Side-chain changes in a minibinder against an Activator of Hsp90 ATPase homologue domain

A helical phenylalanine, flanked by another phenylalanine one turn before it and a tyrosine one turn after, marks the site on the target, Activator of Hsp90 ATPase homologue 1/2-like C-terminal domain-containing protein.

Target sequence: MIEKTEILNDRLFGVDPATLFDAFADPAKLAAWWGPDGFTNEIHEFDLKPGGRWVILMRTEEGAEFLNHSTFQEVVAPERIVFLHHDPIHVFTLEMDFQPENGGTRLSWRMLMEPNEENIQFKQFIAYANEQNFDRLERVLGLSMASSG

Starting minibinder, 94 residues: MKTLKEMRELLKNNPDVIPDFGDYRELMFKKIDRAIEVLKEEGFMEEDEEITIKEAIEALENSKDPEMQSLKQFAYFLAQVFHFMARKIRELNQ

The two are predicted to dock like this:
């Protein structure tokens, strides 16, 4: 059995866990920061509960569209969200943990992908891209006012 | 309006804009070249035709072939890499 490829990111955010969790749980807030930098999105379905569907359209600047289908596996407010991404991109699971730390919240992302050669070769770029997504999250929360994209 | 060939040239001509973590650049070149080859074989692209990433994604979307699905997934990553490079290049030029 081949183990899944693991991509880990974490960052300390200067807001409490409930506030940080709400940026994921409120679809209007999530839509403002979720996705690769420069992409826009439309949330079509967002049922934040175990077994609930999450369908989000990602759109590039050139007009290409990727309709992402996911299923939530775990939702424990304000501590944890886990979802399984089905398509059109590689199947992966994203485990997110929100832990109180030093008056703020440490967000931990654990992305699990199939352990094929391509995913292994690309995993560090994905980690780099995930840090950019955290930057977008900080901007939406008003934590990084000097950054502008 | 960027074609696959134009995106390939951008990647080639800007090797240091984003660090080459895990040799992802080699994978990008291989996948771009393979996508062009497949699109020609399947009749979605003439030999000397330039095709945009949007057109390539749309052509690959109608296939149930596992390789076509892999190339479609990679088109998403390609668009993301291209965006990061274009943004970084603009920042360097002010």

That central residue is target F125, and its neighbours are F122 and Y128. The site also takes in strand residue F66 and loops bearing D37, E61, E62 and I89. The binder faces it with helix 2, the preceding loop and helix 4. All structures and binding effects described here are computed, and experiments would be needed to confirm them. Each design mutates the current lead, initially the starting binder, and is compared with it.

K2Y/V81W ranks lower than the starting binder. Binder position 2, in a loop, has no stable contact with the target as either residue. V81 on helix 4 rests against target F125, as does the tryptophan, but binder L27 loses contact with target E118. The bulky indole may shift the fit, although its effect cannot be separated from that of K2Y.

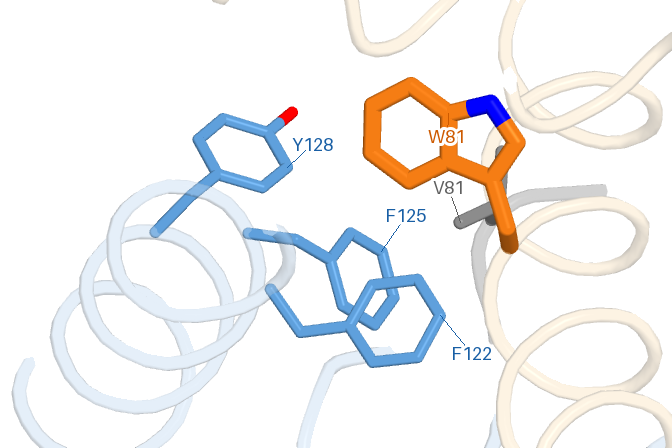
V81W, with the old side chain in gray, the new one in orange and target F122, F125 and Y128 in blue. These views use one predicted model apiece and draw its polar contacts as dashes; the text goes by what most predictions agree on, which may be fewer bonds.

Y24T leaves predicted affinity about the same and is not kept. The tyrosine on binder helix 2 lies against target F122 and F125, whereas threonine retains F122 and hydrogen bonds to the backbone of Q121. Binder F21, F74 and A86 gain contacts with target F125, F122 and E62, respectively, which may offset the missing ring.

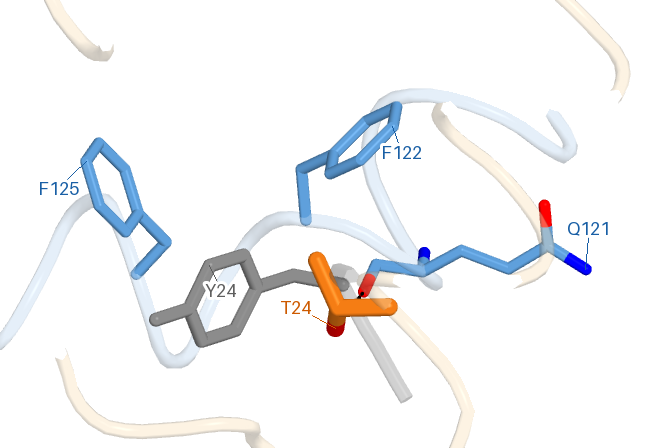
Y24T beside target Q121, F122 and F125.

With F77Y, computed binding goes down. F77 on binder helix 4 contacts target F122. The tyrosine instead meets target H90, F125 and I126 and hydrogen bonds to H90, while binder F74 takes up F122. These added contacts do not explain the decline, though the cost of burying a hydroxyl in tight surroundings might.

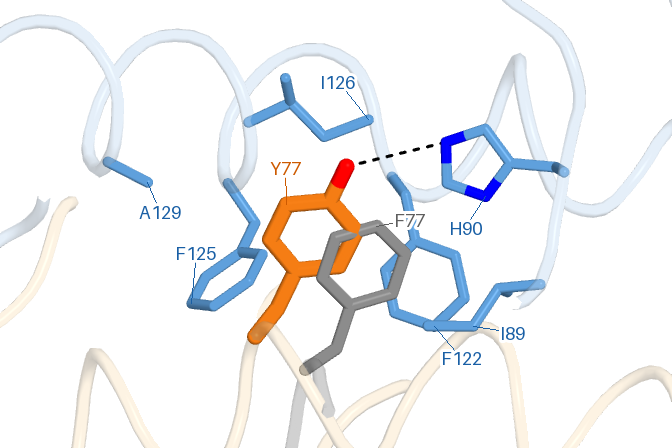
F77Y among target H90, F122, F125 and I126.

The modelled interface deteriorates with E26D/M28R. Both positions are on binder helix 2, and 26 has no lasting target contact before or after. M28 lies against target F122, but arginine only grazes Q121 and F122, and binder Y24 loses target F125. Placing a charge where a nonpolar side chain met the ring is a plausible cause, though aspartate could also weaken the helix.

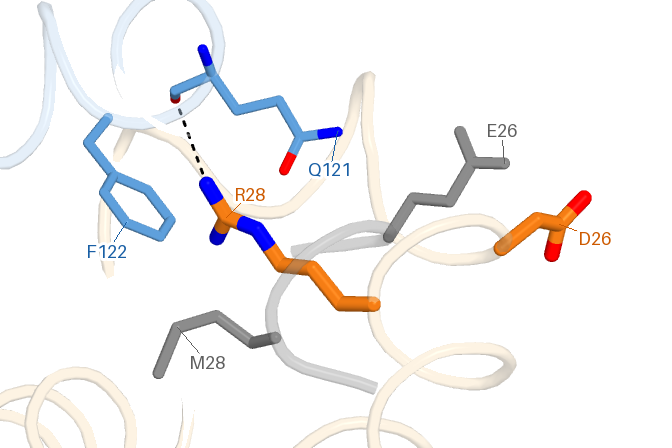
E26D/M28R with target Q121 and F122.

V81A decreases predicted affinity. The valine on binder helix 4 sits against target F125, which alanine scarcely reaches, so lost hydrophobic packing is the likely reason. Taken with the earlier design containing tryptophan, this suggests that a medium-sized nonpolar side chain suits the position.

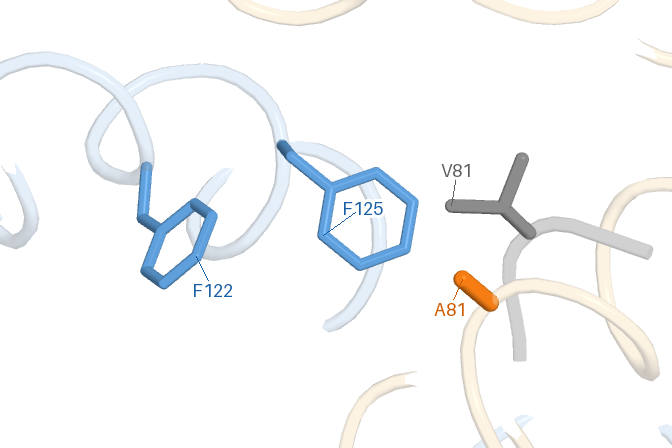
V81A next to target F122 and F125.

M28I/K31E ranks far lower. In the current lead, these helix 2 residues provide packing between M28 and target F122 and a salt bridge between K31 and target E118. The mutant cannot be placed reliably on the target, so its contacts are unknown. Glutamate may repel E118, and the branched isoleucine may fit the helix poorly, but neither mutation can be singled out.

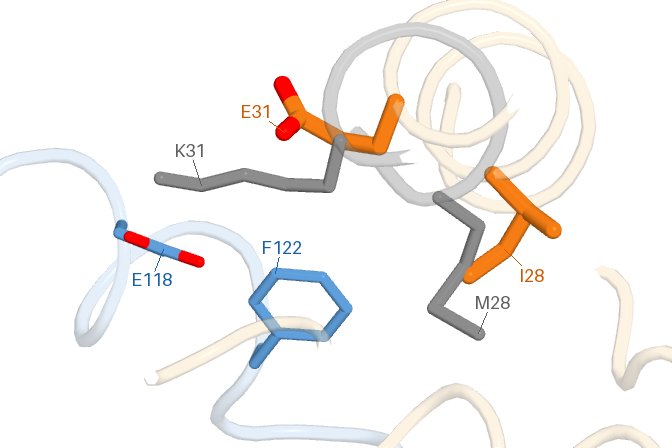
M28I/K31E with target E118 and F122.

For H83E, computed binding goes down. The histidine on binder helix 4 hydrogen bonds to the backbone of target D37 and lies against G38. Glutamate moves to target T60 and E61, bonding to the E61 backbone but bringing like charges together. Binder F21 and F77 gain target F125 and I126, respectively, while binder L27 loses E118. Repulsion from the acidic loop probably contributes to the decline.

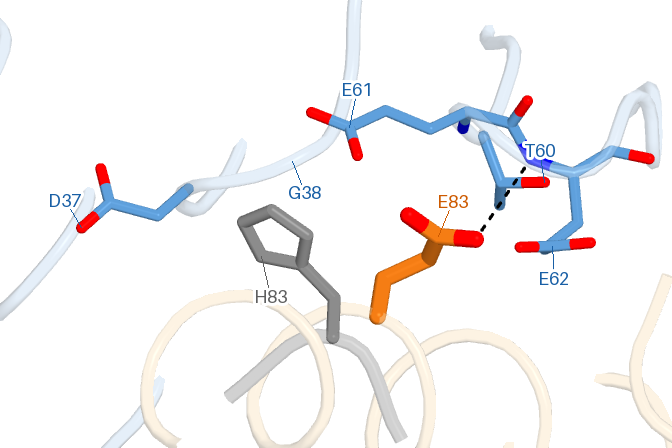
H83E near target D37, G38, T60, E61 and E62.

Predicted affinity decreases with M1G/F84Y. The binder's first residue only brushes target E62 in either form. F84 on helix 4 nestles among target F125, Y128, A129 and Q132, of which tyrosine keeps only Y128. Target F125 also exchanges binder Y24 for F21. The pocket appears to accommodate the hydroxyl poorly, although a contribution from M1G cannot be excluded.

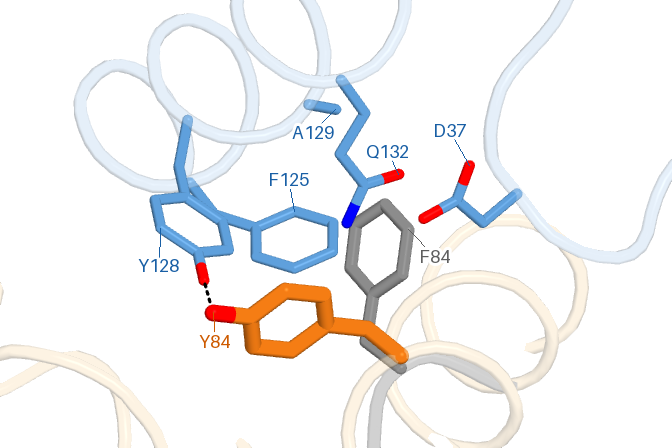
F84Y with target F125, Y128, A129 and Q132.

K31Q ranks about level with the current lead and is not adopted. On binder helix 2, glutamine gives up the salt bridge to target E118 and makes only glancing contact there, while binder F21 gains target F125. The salt bridge therefore seems dispensable, and its loss alone is unlikely to account for the large drop with M28I/K31E.

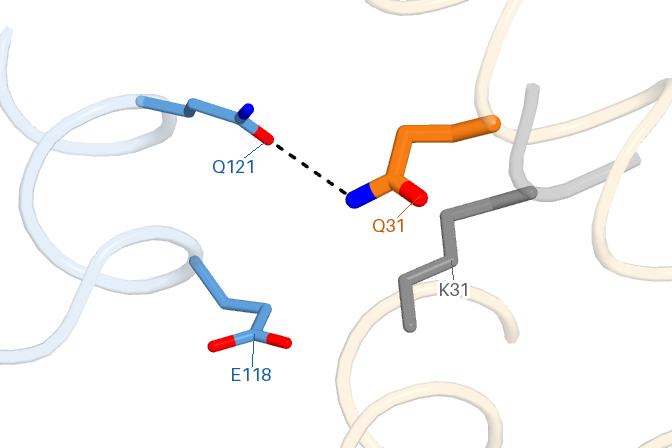
K31Q beside target E118 and Q121.

With Y76I, computed binding holds roughly steady, and the tyrosine is retained. Either side chain at this helix 4 position lies against target F66 and I89. Elsewhere, binder Y24 trades target F125 for Q121. Nonpolar bulk appears sufficient at position 76, with no evident need for a ring or hydroxyl.

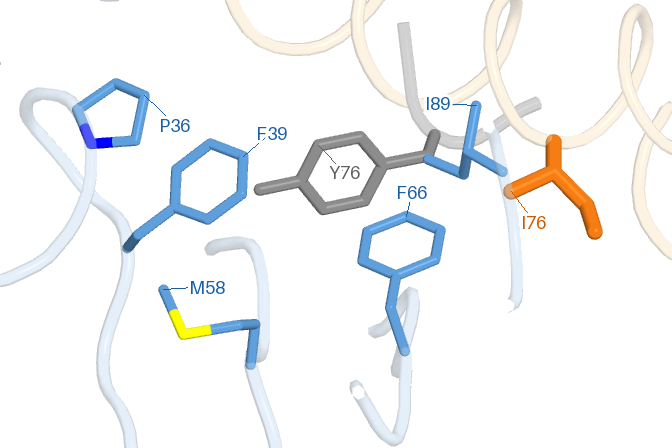
Y76I among target P36, F39, M58, F66 and I89.

F77A makes the modelled interface deteriorate. Alanine on binder helix 4 still touches target F122 and also meets F125, while binder F21, F74 and A79 gain target F125, F122 and F66, respectively. However, binder V81 loses F125 and binder L27 loses E118. Removing the ring seems to resettle this binder at the expense of useful packing.

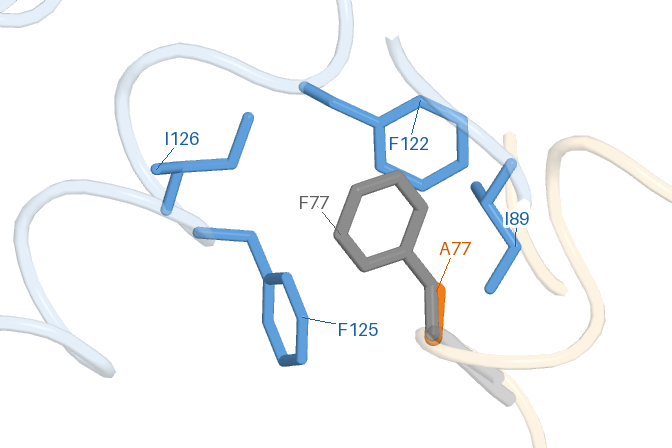
F77A with target I89, F122, F125 and I126.

R87E ranks lower, so the starting binder remains the current lead. The arginine on binder helix 4 forms a salt bridge with target D37, whereas glutamate finds no stable partner. A new contact between binder F74 and target F122 evidently does not compensate. As at position 83, a negative charge seems ill suited to the target's acidic loops.

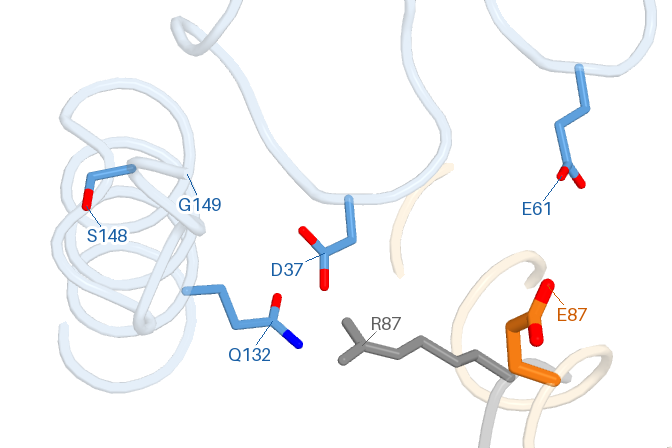
R87E with target D37, E61 and Q132.

F21L increases predicted affinity, and this design becomes the current lead. The phenylalanine in the binder loop lay against target Q124, while leucine has no persistent target contact in this model. Binder Q80 gains target F125, and binder Y24 shifts from F125 to Q121. The leucine's own contacts do not explain the gain, which may come from letting neighbouring residues settle differently.

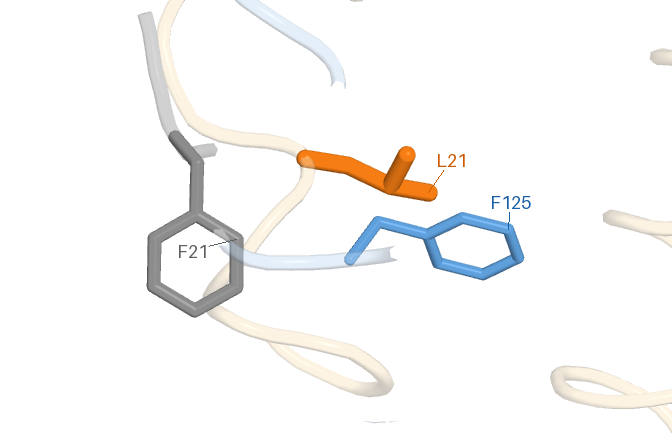
F21L near target F125, with the old binder superimposed on the new pose.

The modelled interface improves with D20E/Q80M, and both mutations are carried forward. In the binder loop, D20 touched target Q124; glutamate also reaches Y128, and its backbone hydrogen bonds to that of F125. On helix 4, methionine keeps the glutamine's contacts with target F66, I89 and F125 and adds F39. Binder Y24 gains a hydrogen bond to target E118, and binder F77 loses F122. Methionine plausibly suits this hydrophobic cluster better than a polar amide does, but the gain belongs to the pair.

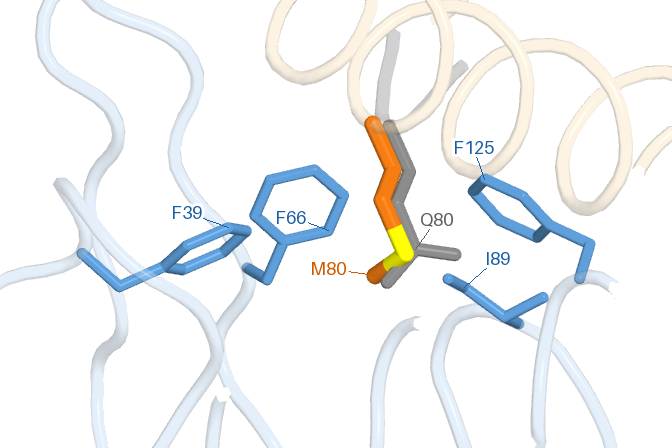
Q80M among target F39, F66, I89 and F125.

A86V leaves computed binding essentially unchanged and is not kept. Both alanine and valine at this helix 4 position merely skim target E62. Binder F77 regains target F122, while binder H83 loses its packing against target E61. Extra nonpolar bulk seems to offer little at this charged edge.

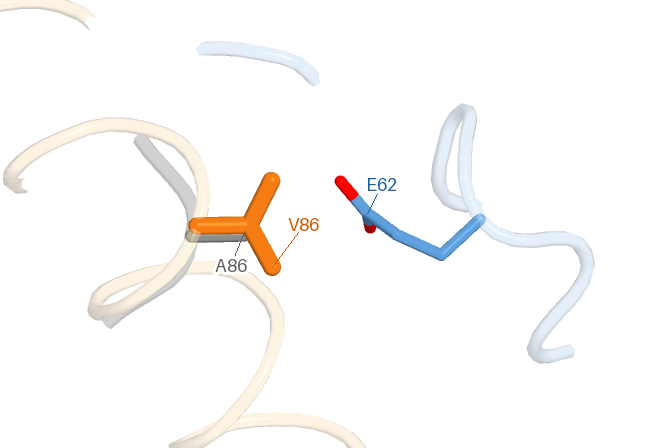
A86V beside target E62.

With F77A, now made in the lead carrying D20E/F21L/Q80M, computed binding goes up, and the mutation is kept. Here the phenylalanine on binder helix 4 lay against target I89 and F125, and alanine contacts F122 instead. The same mutation ranked lower in the starting binder, so its effect depends on the surrounding sequence. Binder M80 also covers I89 and F125 and may make the ring redundant or crowded, although the loop mutations could matter too.

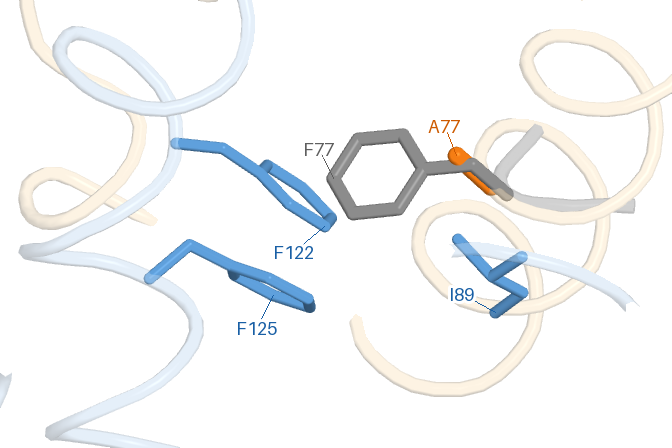
F77A with target I89, F122 and F125.

I18V/E20Q ranks about the same as the current lead and is not adopted. In the binder loop, valine preserves the isoleucine's contact with target F125. Glutamine preserves the packing against target Q124 and Y128 and the backbone hydrogen bond to F125. Binder M1 loses target A64. The result suggests that position 20 does not need a negative charge.

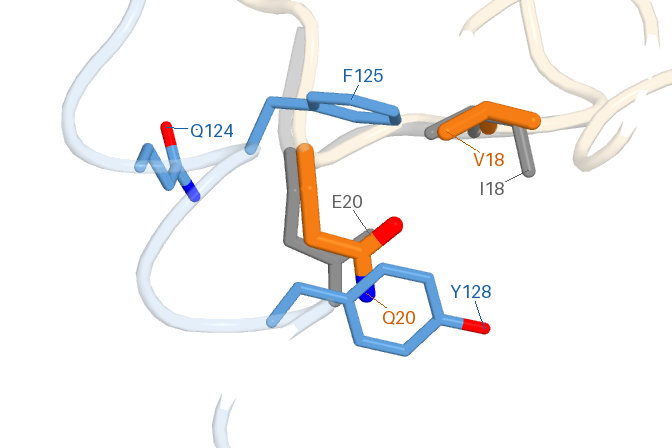
I18V/E20Q with target Q124, F125 and Y128.

The best design overall is D20E/F21L/F77A/Q80M. It ranks far higher than the starting binder, and its interface is predicted with confidence.

Final sequence: MKTLKEMRELLKNNPDVIPELGDYRELMFKKIDRAIEVLKEEGFMEEDEEITIKEAIEALENSKDPEMQSLKQFAYALAMVFHFMARKIRELNQ

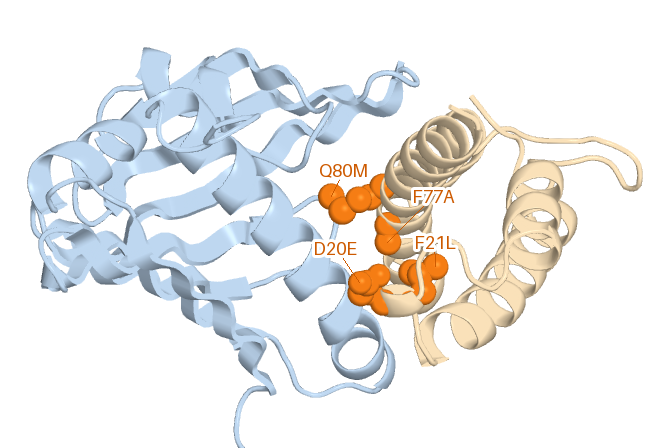
The whole final complex, with the target in pale blue, the binder in pale orange and the side chains that differ from the start as orange spheres.

The predictions favor a binder that surrounds target F125 and its hydrophobic neighbours with nonpolar side chains of matched size. Helix 4 carries most of this interface. Binder F84 fits among target P36, F125, Y128, A129 and Q132, binder V81 rests on F125, and binder M80 spans F39, F66, I89 and F125. Position 76 accepts tyrosine or isoleucine against target F66 and I89. Alanine is favored at 77 once D20E/F21L/Q80M is present, whereas phenylalanine is favored in the starting sequence. In the binder loop, the models prefer leucine to phenylalanine at 21, where it reaches F125 in the final complex, and accept isoleucine or valine at 18 and glutamate or glutamine at 20.

Around this core, the predictions favor binder H83 and R87 facing the target loops that carry D37, E61 and E62, and glutamate is best avoided at both positions. Helix 2 tolerates threonine at 24 or glutamine at 31 in the starting binder. The models also disfavor alanine at 81 and tyrosine at 77. Tryptophan at 81, tyrosine at 84, arginine or isoleucine at 28 and glutamate at 31 warrant caution as well, though each appears only alongside another mutation in a design with lower predicted affinity.